How can a small helical protein grip a surface that is partly greasy and partly charged? This site on pullulanase, a starch-debranching enzyme from Bacillales, posed that problem. A loop rich in hydrophobic side chains lay beside strands carrying both acids and bases, and an 83-residue minibinder had to accommodate them all.

The target sequence: MLAISSYTVEQIRDPFGIIAGNRYEFMINLEIPEEDELYSENGVSVRAVVKEADGEVSIVTYDVMETTTQRILEFDLEDDEEEELAAFCKEHLPEG

The starting binder: GKEKAKRKAKELLRFLLEEGESRLSKMVSFIIIVIDEYWDDKDIIYKVIEEFRIGKREAPYISEKYVDEVEELFDEIEEELNQ

Co-folded model of the target and the binder:
Amino acid sequence: MLAISSYTVEQIRDPFGIIAGNRYEFMINLEIPEEDELYSENGVSVRAVVKEADGEVSIVTYDVMETTTQRILEFDLEDDEEEELAAFCKEHLPEG
Amino acid sequence: GKEKAKRKAKELLRFLLEEGESRLSKMVSFIIIVIDEYWDDKDIIYKVIEEFRIGKREAPYISEKYVDEVEELFDEIEEELNQ
Repeated sequence: MLAISSYTVEQIRDPFGIIAGNRYEFMINLEIPEEDELYSENGVSVRAVVKEADGEVSIVTYDVMETTTQRILEFDLEDDEEEELAAFCKEHLPEG
Repeated sequence: GKEKAKRKAKELLRFLLEEGESRLSKMVSFIIIVIDEYWDDKDIIYKVIEEFRIGKREAPYISEKYVDEVEELFDEIEEELNQ
């Protein structure tokens, strides 16, 4: 269960018009309890790249990172957390 | 192969994010998408590399600090494509 405190989203433009579908970059700030192994005093964020095509949304890639330093953490989300991430991103896509 | 090229691209992305290079980070993010989704379509990968190089020449950026690192990534991608 992801505890999301805030987020930003930006469309990743295909500058060359080469690939199909839309891509978005989410920066998602998480609230992590101090007792959790993922905890960092610098904060924890997920950078997620999302593909949208024909109303379907999927995670292309993500990175778990420290919020203030942007240092990548070598941490994988559980399958149910990835599903949660995808659902959140689908609900919060920019309208245009 | 694909996984080595993707790993190199992710390493560069991490570095650019740590350095606060917003513009090149967005470009490398796009390149990772291309590697991940289009590896078996070499024409698309070569076209992306070509378009980046054209854009660099036609609109030379005075302050793009890590362009050489992006070129090194392209060299790695081309090498892995020829496996």

Every structure here was computed, so read each effect on binding as a prediction and not a measurement.

At the start, the binder's F30, on helix 2, lay against target D14, P15, F16 and I19, and helix 3 covered target F16 and I18. Binder R14, K26 and E37 formed salt bridges. A script chose the mutations, building each mutant on the running best.

## Mutant 1

K26→Y + D36→P + Y38→F made predicted binding weaker. All three sat on helix 2, where K26 had paired with target E10, Y38 had rested on target I19, and D36 had no lasting partner. The mutant could not be placed reliably, so we had no new contacts to inspect. Tyrosine removed a charge and proline tends to disrupt helices, so either may have contributed.

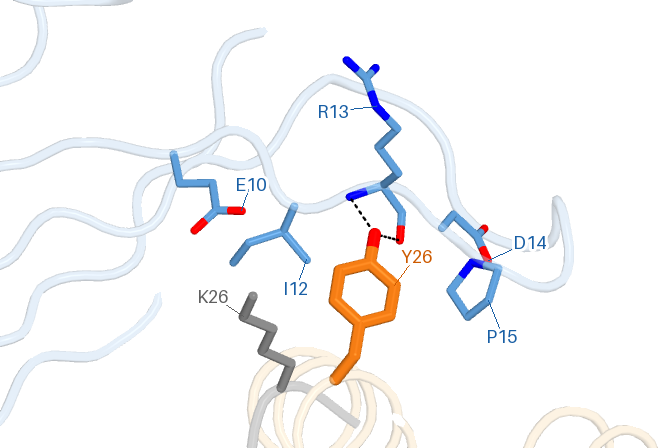
Binder K26→Y near target E10, I12 and D14, with the old side chain gray, the new one orange and target residues blue. Here and below, any dashes link polar atoms that lie close in one sampled model; the text follows the consensus of the predictions, so the two can differ.

## Mutant 2

With I33→V + G55→R, the binder outperformed the running best in the prediction. On helix 2, the smaller valine kept isoleucine's contact with target R23 and added target I12. On helix 3, glycine had offered no side chain, whereas R55 hydrogen-bonded to the backbone of target P15 and lay against F16. Arginine suits such a spot, with a greasy stem and a polar tip. Binder K6, K10 and D36 also engaged target T61, D63 and V60, respectively. Both mutations were carried forward.

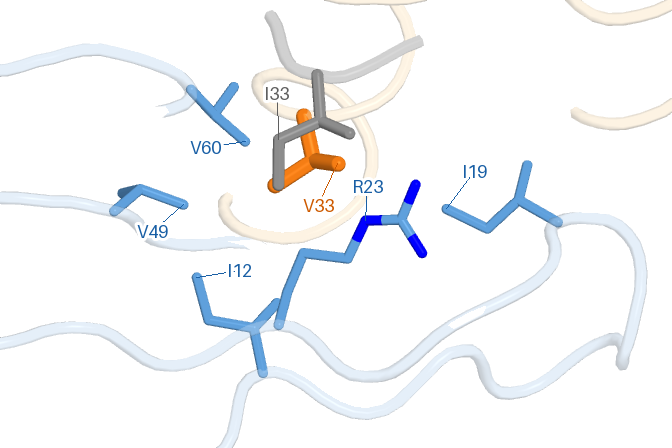
Binder I33→V beside target I12, I19 and R23.

## Mutant 3

As for L17→R + E18→L, the binder ended up with far better predicted binding. Neither helix 1 position had held a steady contact. Now R17 formed a salt bridge with target E25, despite the like charge of target R47 nearby, while L18 only brushed target T68, T69 and Q70. Binder R14 gained contact with Q70, and K6 lost its hydrogen bond. The new charge pair seemed the likeliest explanation, though the mutations were not separated. Both were kept.

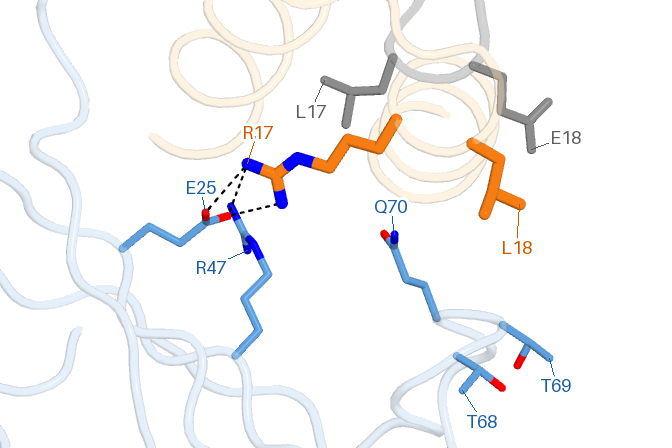
Binder L17→R + E18→L facing target E25, R47 and T68 to Q70.

## Mutant 4

We would expect L13→V + E37→D to bind much more weakly than the running best. L13, on helix 1, had only grazed target E25 and R47, while E37 had paired with target R23 and touched V60. No trustworthy binding geometry emerged. Aspartate keeps the charge but has less reach, and valine favors helices less than leucine does, so both were plausible causes.

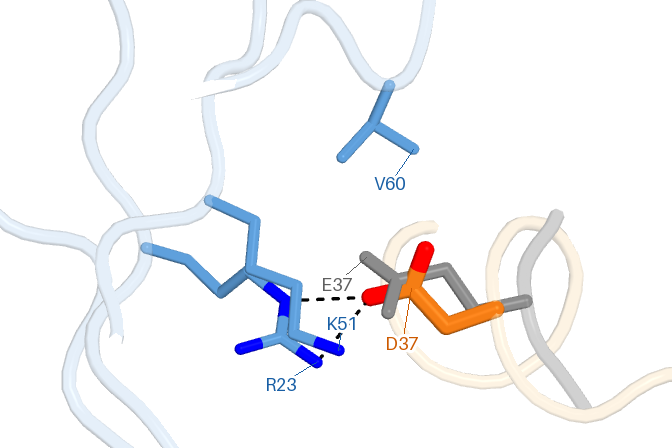
Binder E37→D near target R23, K51 and V60.

## Mutant 5

R14→N + M27→S + F52→W weakened predicted binding. On helix 1, R14 had hydrogen-bonded to the backbone of target T69 and stretched along Q70 and R71. The shorter asparagine engaged only Q70, through packing and a backbone hydrogen bond. On helix 2, serine gave up methionine's contacts with target P15 and F16. W52, on helix 3, still met F16, but binder F30 lost it while gaining target I12. Thinner coverage of the hydrophobic loop may have been part of the cost.

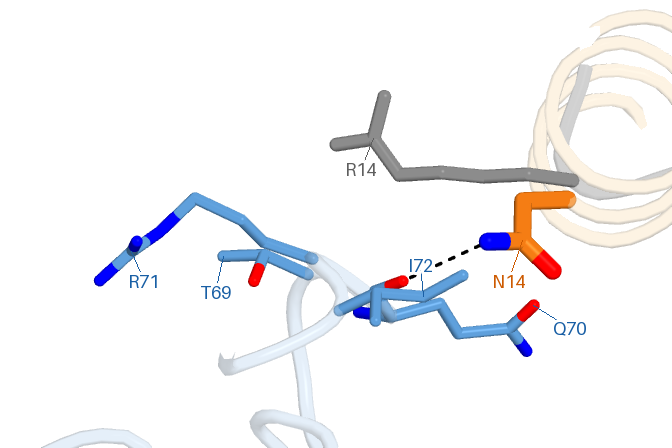
Binder R14→N alongside target T69, Q70 and R71.

## Mutant 6

The pair E37→T + Y38→N fell far short of the running best in the model. Threonine could not replace the salt bridge to target R23, and scarcely reached R23 or V60. Asparagine made only glancing contact with target I19, where tyrosine's ring had rested. Binder D36 also lost target T61. Short polar side chains apparently supplied neither the charge nor the surface that this stretch of helix 2 needed.

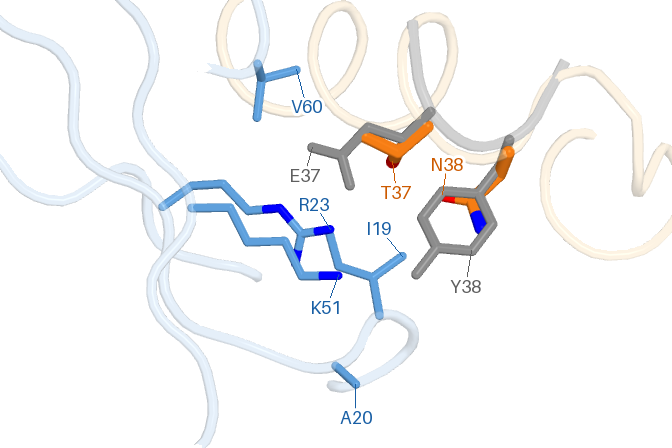
Binder E37→T + Y38→N opposite target I19, R23 and V60.

## Mutant 7

As for R14→M + V48→R + F52→Y, predicted binding ended up far worse, and the model found no convincing placement. Methionine could not donate R14's hydrogen bond to target T69. On helix 3, V48 had touched target F16 and I18, and F52 had touched F16. Adding a charge and a hydroxyl to that oily patch may have hurt, but we could not divide the blame.

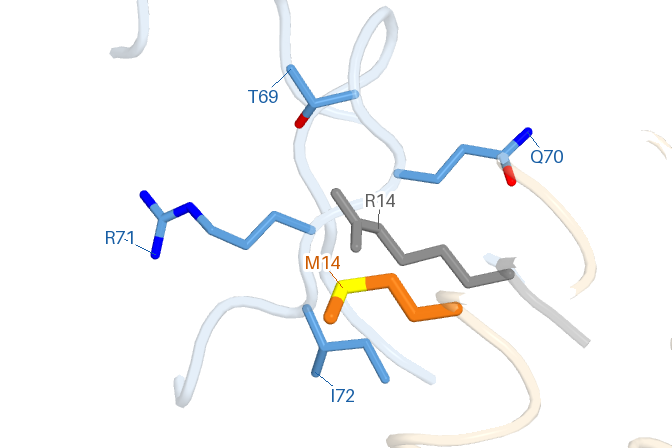
Binder R14→M near target T69, Q70 and R71.

## Mutant 8

One would expect L13→V + F30→Y + I44→V to bind far less tightly than the running best. Y30 kept all of phenylalanine's neighbors and added a hydrogen bond to target D14. V13 lost leucine's faint contacts, and V44, on helix 3, skimmed target I18 but no longer I19. Binder R7 and K26 gained salt bridges, yet M27 slipped off target P15 and F16, and Y38 off I19. Extra polar bonds apparently did not make up for lost packing. L13→V had also appeared in mutant 4, making it a suspect, though an unproven one.

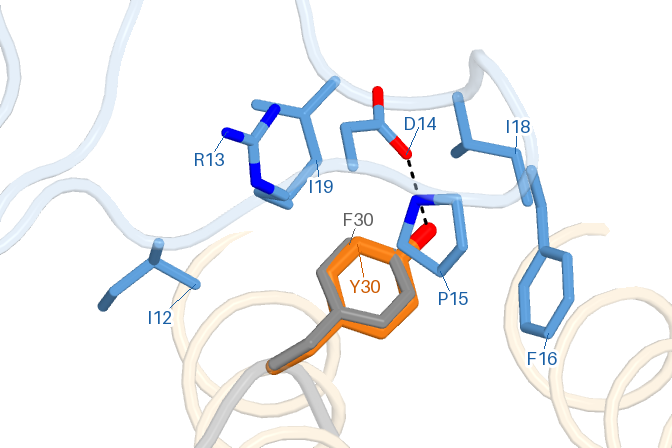
Binder F30→Y against target D14, P15, F16 and I19.

## Mutant 9

I32→L + I44→F made no real difference to predicted binding. L32, on helix 2, came just within reach of target R47. F44 settled against target I18 and I19, which isoleucine had only brushed, but binder K47 and V48 lost I18. The ring seemed to trade one contact for another, and the running best stayed.

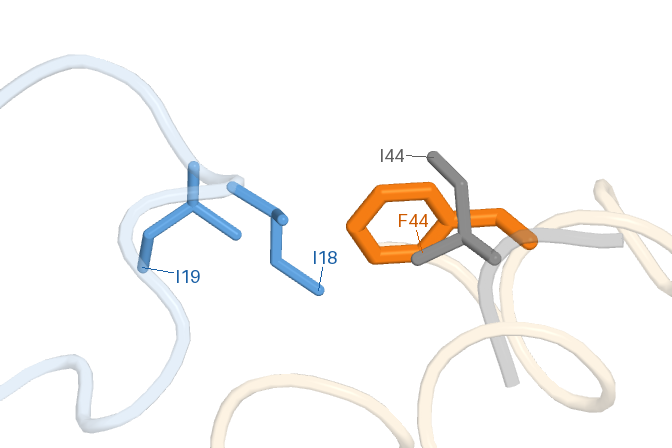
Binder I44→F beside target I18 and I19.

## Mutant 10

The set E37→W + Y38→R + F52→V badly underperformed the running best in the prediction. Tryptophan lay against target I19 and A20, abandoning R23 and V60. R38 made only slight contact with target I18 and I19, as did V52 with F16. Binder M27 again left the loop, and a few contacts gained elsewhere did not compensate. Losing a charge pair and two aromatic contacts together probably explained the drop.

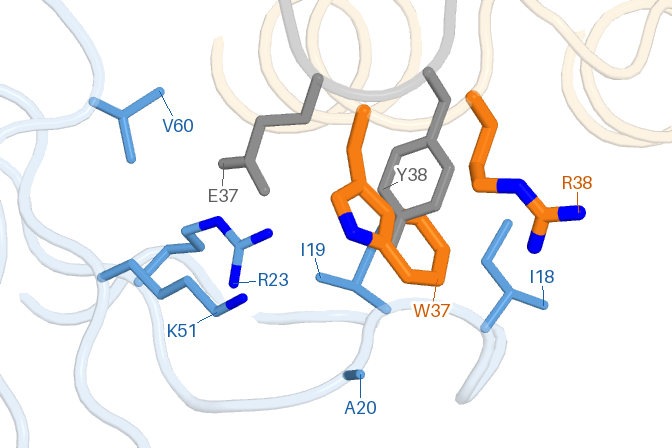
Binder E37→W + Y38→R near target I19, A20 and R23.

## Mutant 11

As for S29→L + D36→Y + E51→R, the binder ended up binding better in the model. On helix 2, leucine packed against target I12 and E25, which serine had hardly reached. Aspartate had touched target T61, while tyrosine covered both V60 and T61 and hydrogen-bonded to T61. R51, on helix 3, kept glutamate's contact with target F16. Around them, binder K10 hydrogen-bonded to T61, K26 paired with target E10, and E37 added target K51, although V48 lost I18. Larger side chains seemed to fill space over the strands. All three were carried forward.

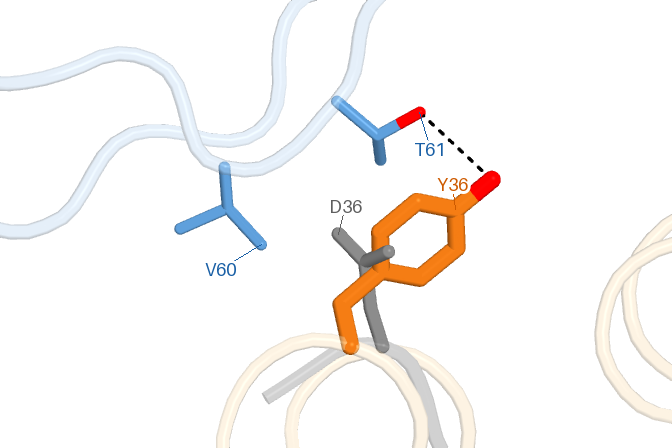
Binder D36→Y over target V60 and T61.

## Mutant 12

We would expect I31→L + A59→M to bind about as tightly as the running best. Neither position 31, on helix 2, nor position 59, in a loop, held a target contact before or after. Binder F52 took over target P15 and F16 from M27, so that patch stayed covered. Neither mutation was retained.

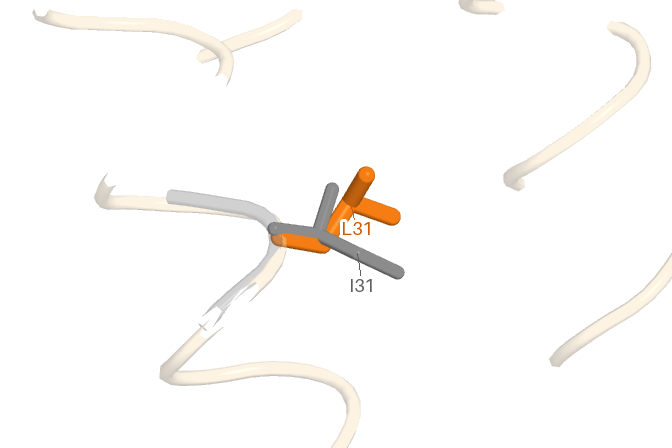
Binder I31→L, with no target residue close enough to be drawn.

## Mutant 13

I31→L + S63→V made predicted binding much weaker. Neither original residue had steadily touched the target, and the mutant had no dependable bound arrangement, so contacts offered no explanation. Since I31→L had been tolerated in mutant 12, suspicion fell on S63→V. Perhaps that serine helped shape its loop in the binder.

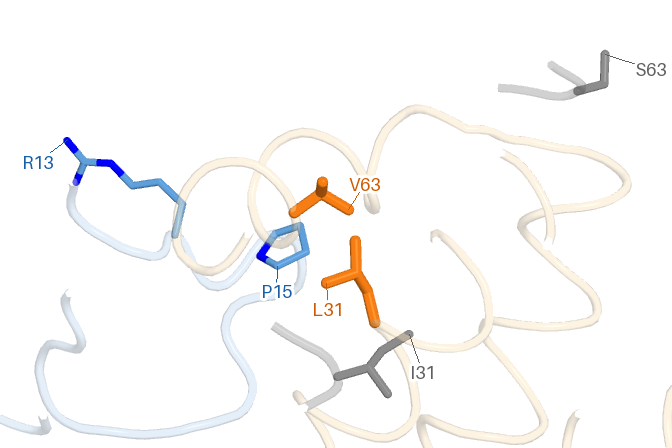
Binder I31→L + S63→V, laid onto the earlier design's pose, with target R13 and P15.

## Mutant 14

With V33→W + Y36→T, the modelled binder trailed the running best. Tryptophan kept target R23 but exchanged I12 for I19. Threonine still touched target V60 and T61 but lacked tyrosine's hydrogen bond, and binder K10 lost its own bond to T61. Those missing bonds, or the bulk at position 33, could account for the decline.

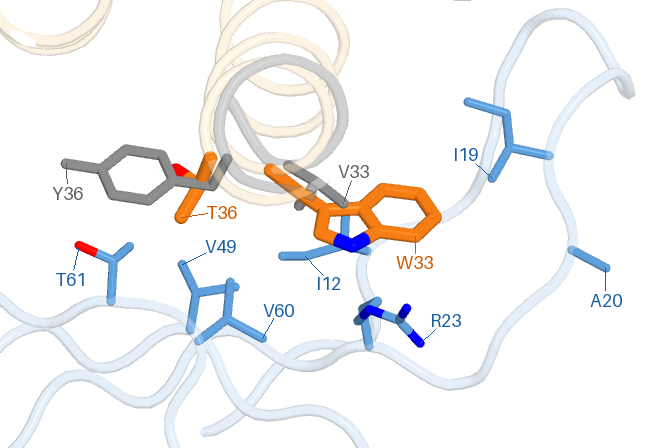
Binder V33→W + Y36→T among target I12, I19, R23, V60 and T61.

## Mutant 15

As for V33→D + E37→V + R55→Y, predicted binding came out worse. D33 formed a salt bridge with target R23 but let go of I12. V37 retained target V60 and lost the bridges to R23 and K51. Y55 stayed against target F16 without arginine's hydrogen bond to P15. Moving the acid one helical turn apparently did not make up for these losses.

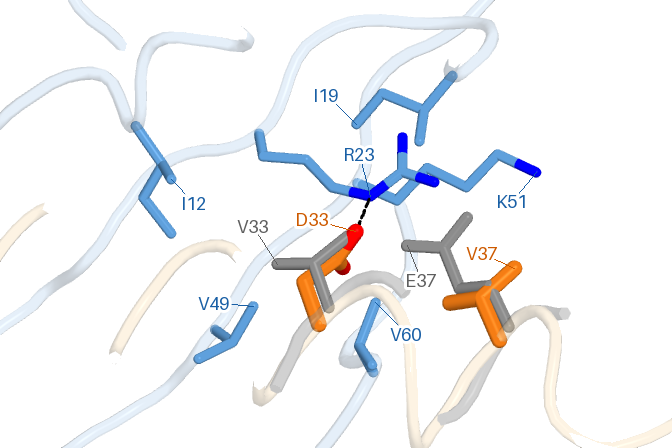
Binder V33→D + E37→V facing target I12, R23, K51 and V60.

## Mutant 16

One would expect R17→Q + I32→V + K47→Q to bind more weakly than the running best. Glutamine at 17 reduced the salt bridge with target E25 to a hydrogen bond. V32 newly grazed target T61, and Q47, on helix 3, kept lysine's contact with target I18. Helix 1 also lost touch with target R71 and I72. The result suggested that attraction to E25 was worth more than relief from repulsion by target R47, though position 17 was never changed alone.

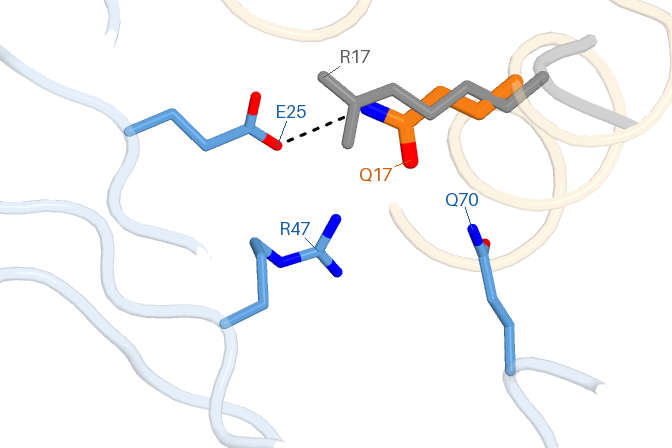
Binder R17→Q near target E25, R47 and Q70.

## What the target wanted

The best design overall was mutant 11, predicted to bind far better than the start. It carried L17→R + E18→L + S29→L + I33→V + D36→Y + E51→R + G55→R.

Its sequence: GKEKAKRKAKELLRFLRLEGESRLSKMVLFIIVVIYEYWDDKDIIYKVIERFRIRKREAPYISEKYVDEVEELFDEIEEELNQ

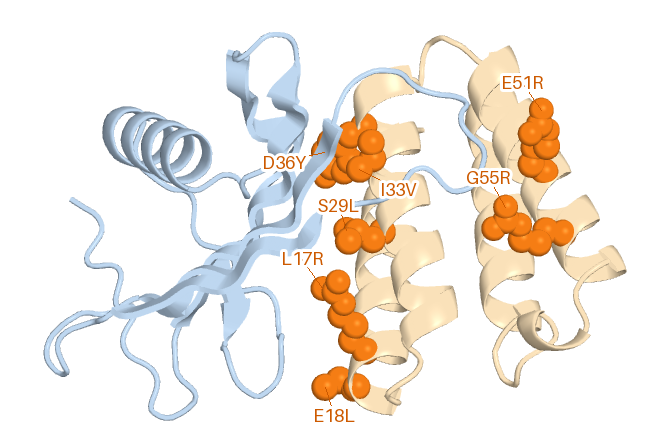
The final complex, with the target pale blue, the binder pale orange and side chains that differ from the start as orange spheres.

Because mutations came in groups, the lessons for single positions were inferences. Over the target's loop from P15 to I19, the predictions favored hydrophobic cover from binder M27, F30, Y38 and V48, with R55 reaching the backbone of P15. They favored aliphatic L29 and V33 against target I12, and Y36 to cover V60 and hydrogen-bond to T61.

Elsewhere they favored long side chains of complementary charge: binder E37 for target R23 and K51, R17 for E25, K26 for E10, and K10 for D63. Binder R14 supplied a long hydrogen-bond donor for the backbone of target T69.

The predictions argued against shortening or neutralizing E37, replacing R14 or R17, and giving up hydrophobic packing for extra polar bonds. They also counseled caution with valine at binder positions 13 and 63, even though those positions made little or no contact with the target.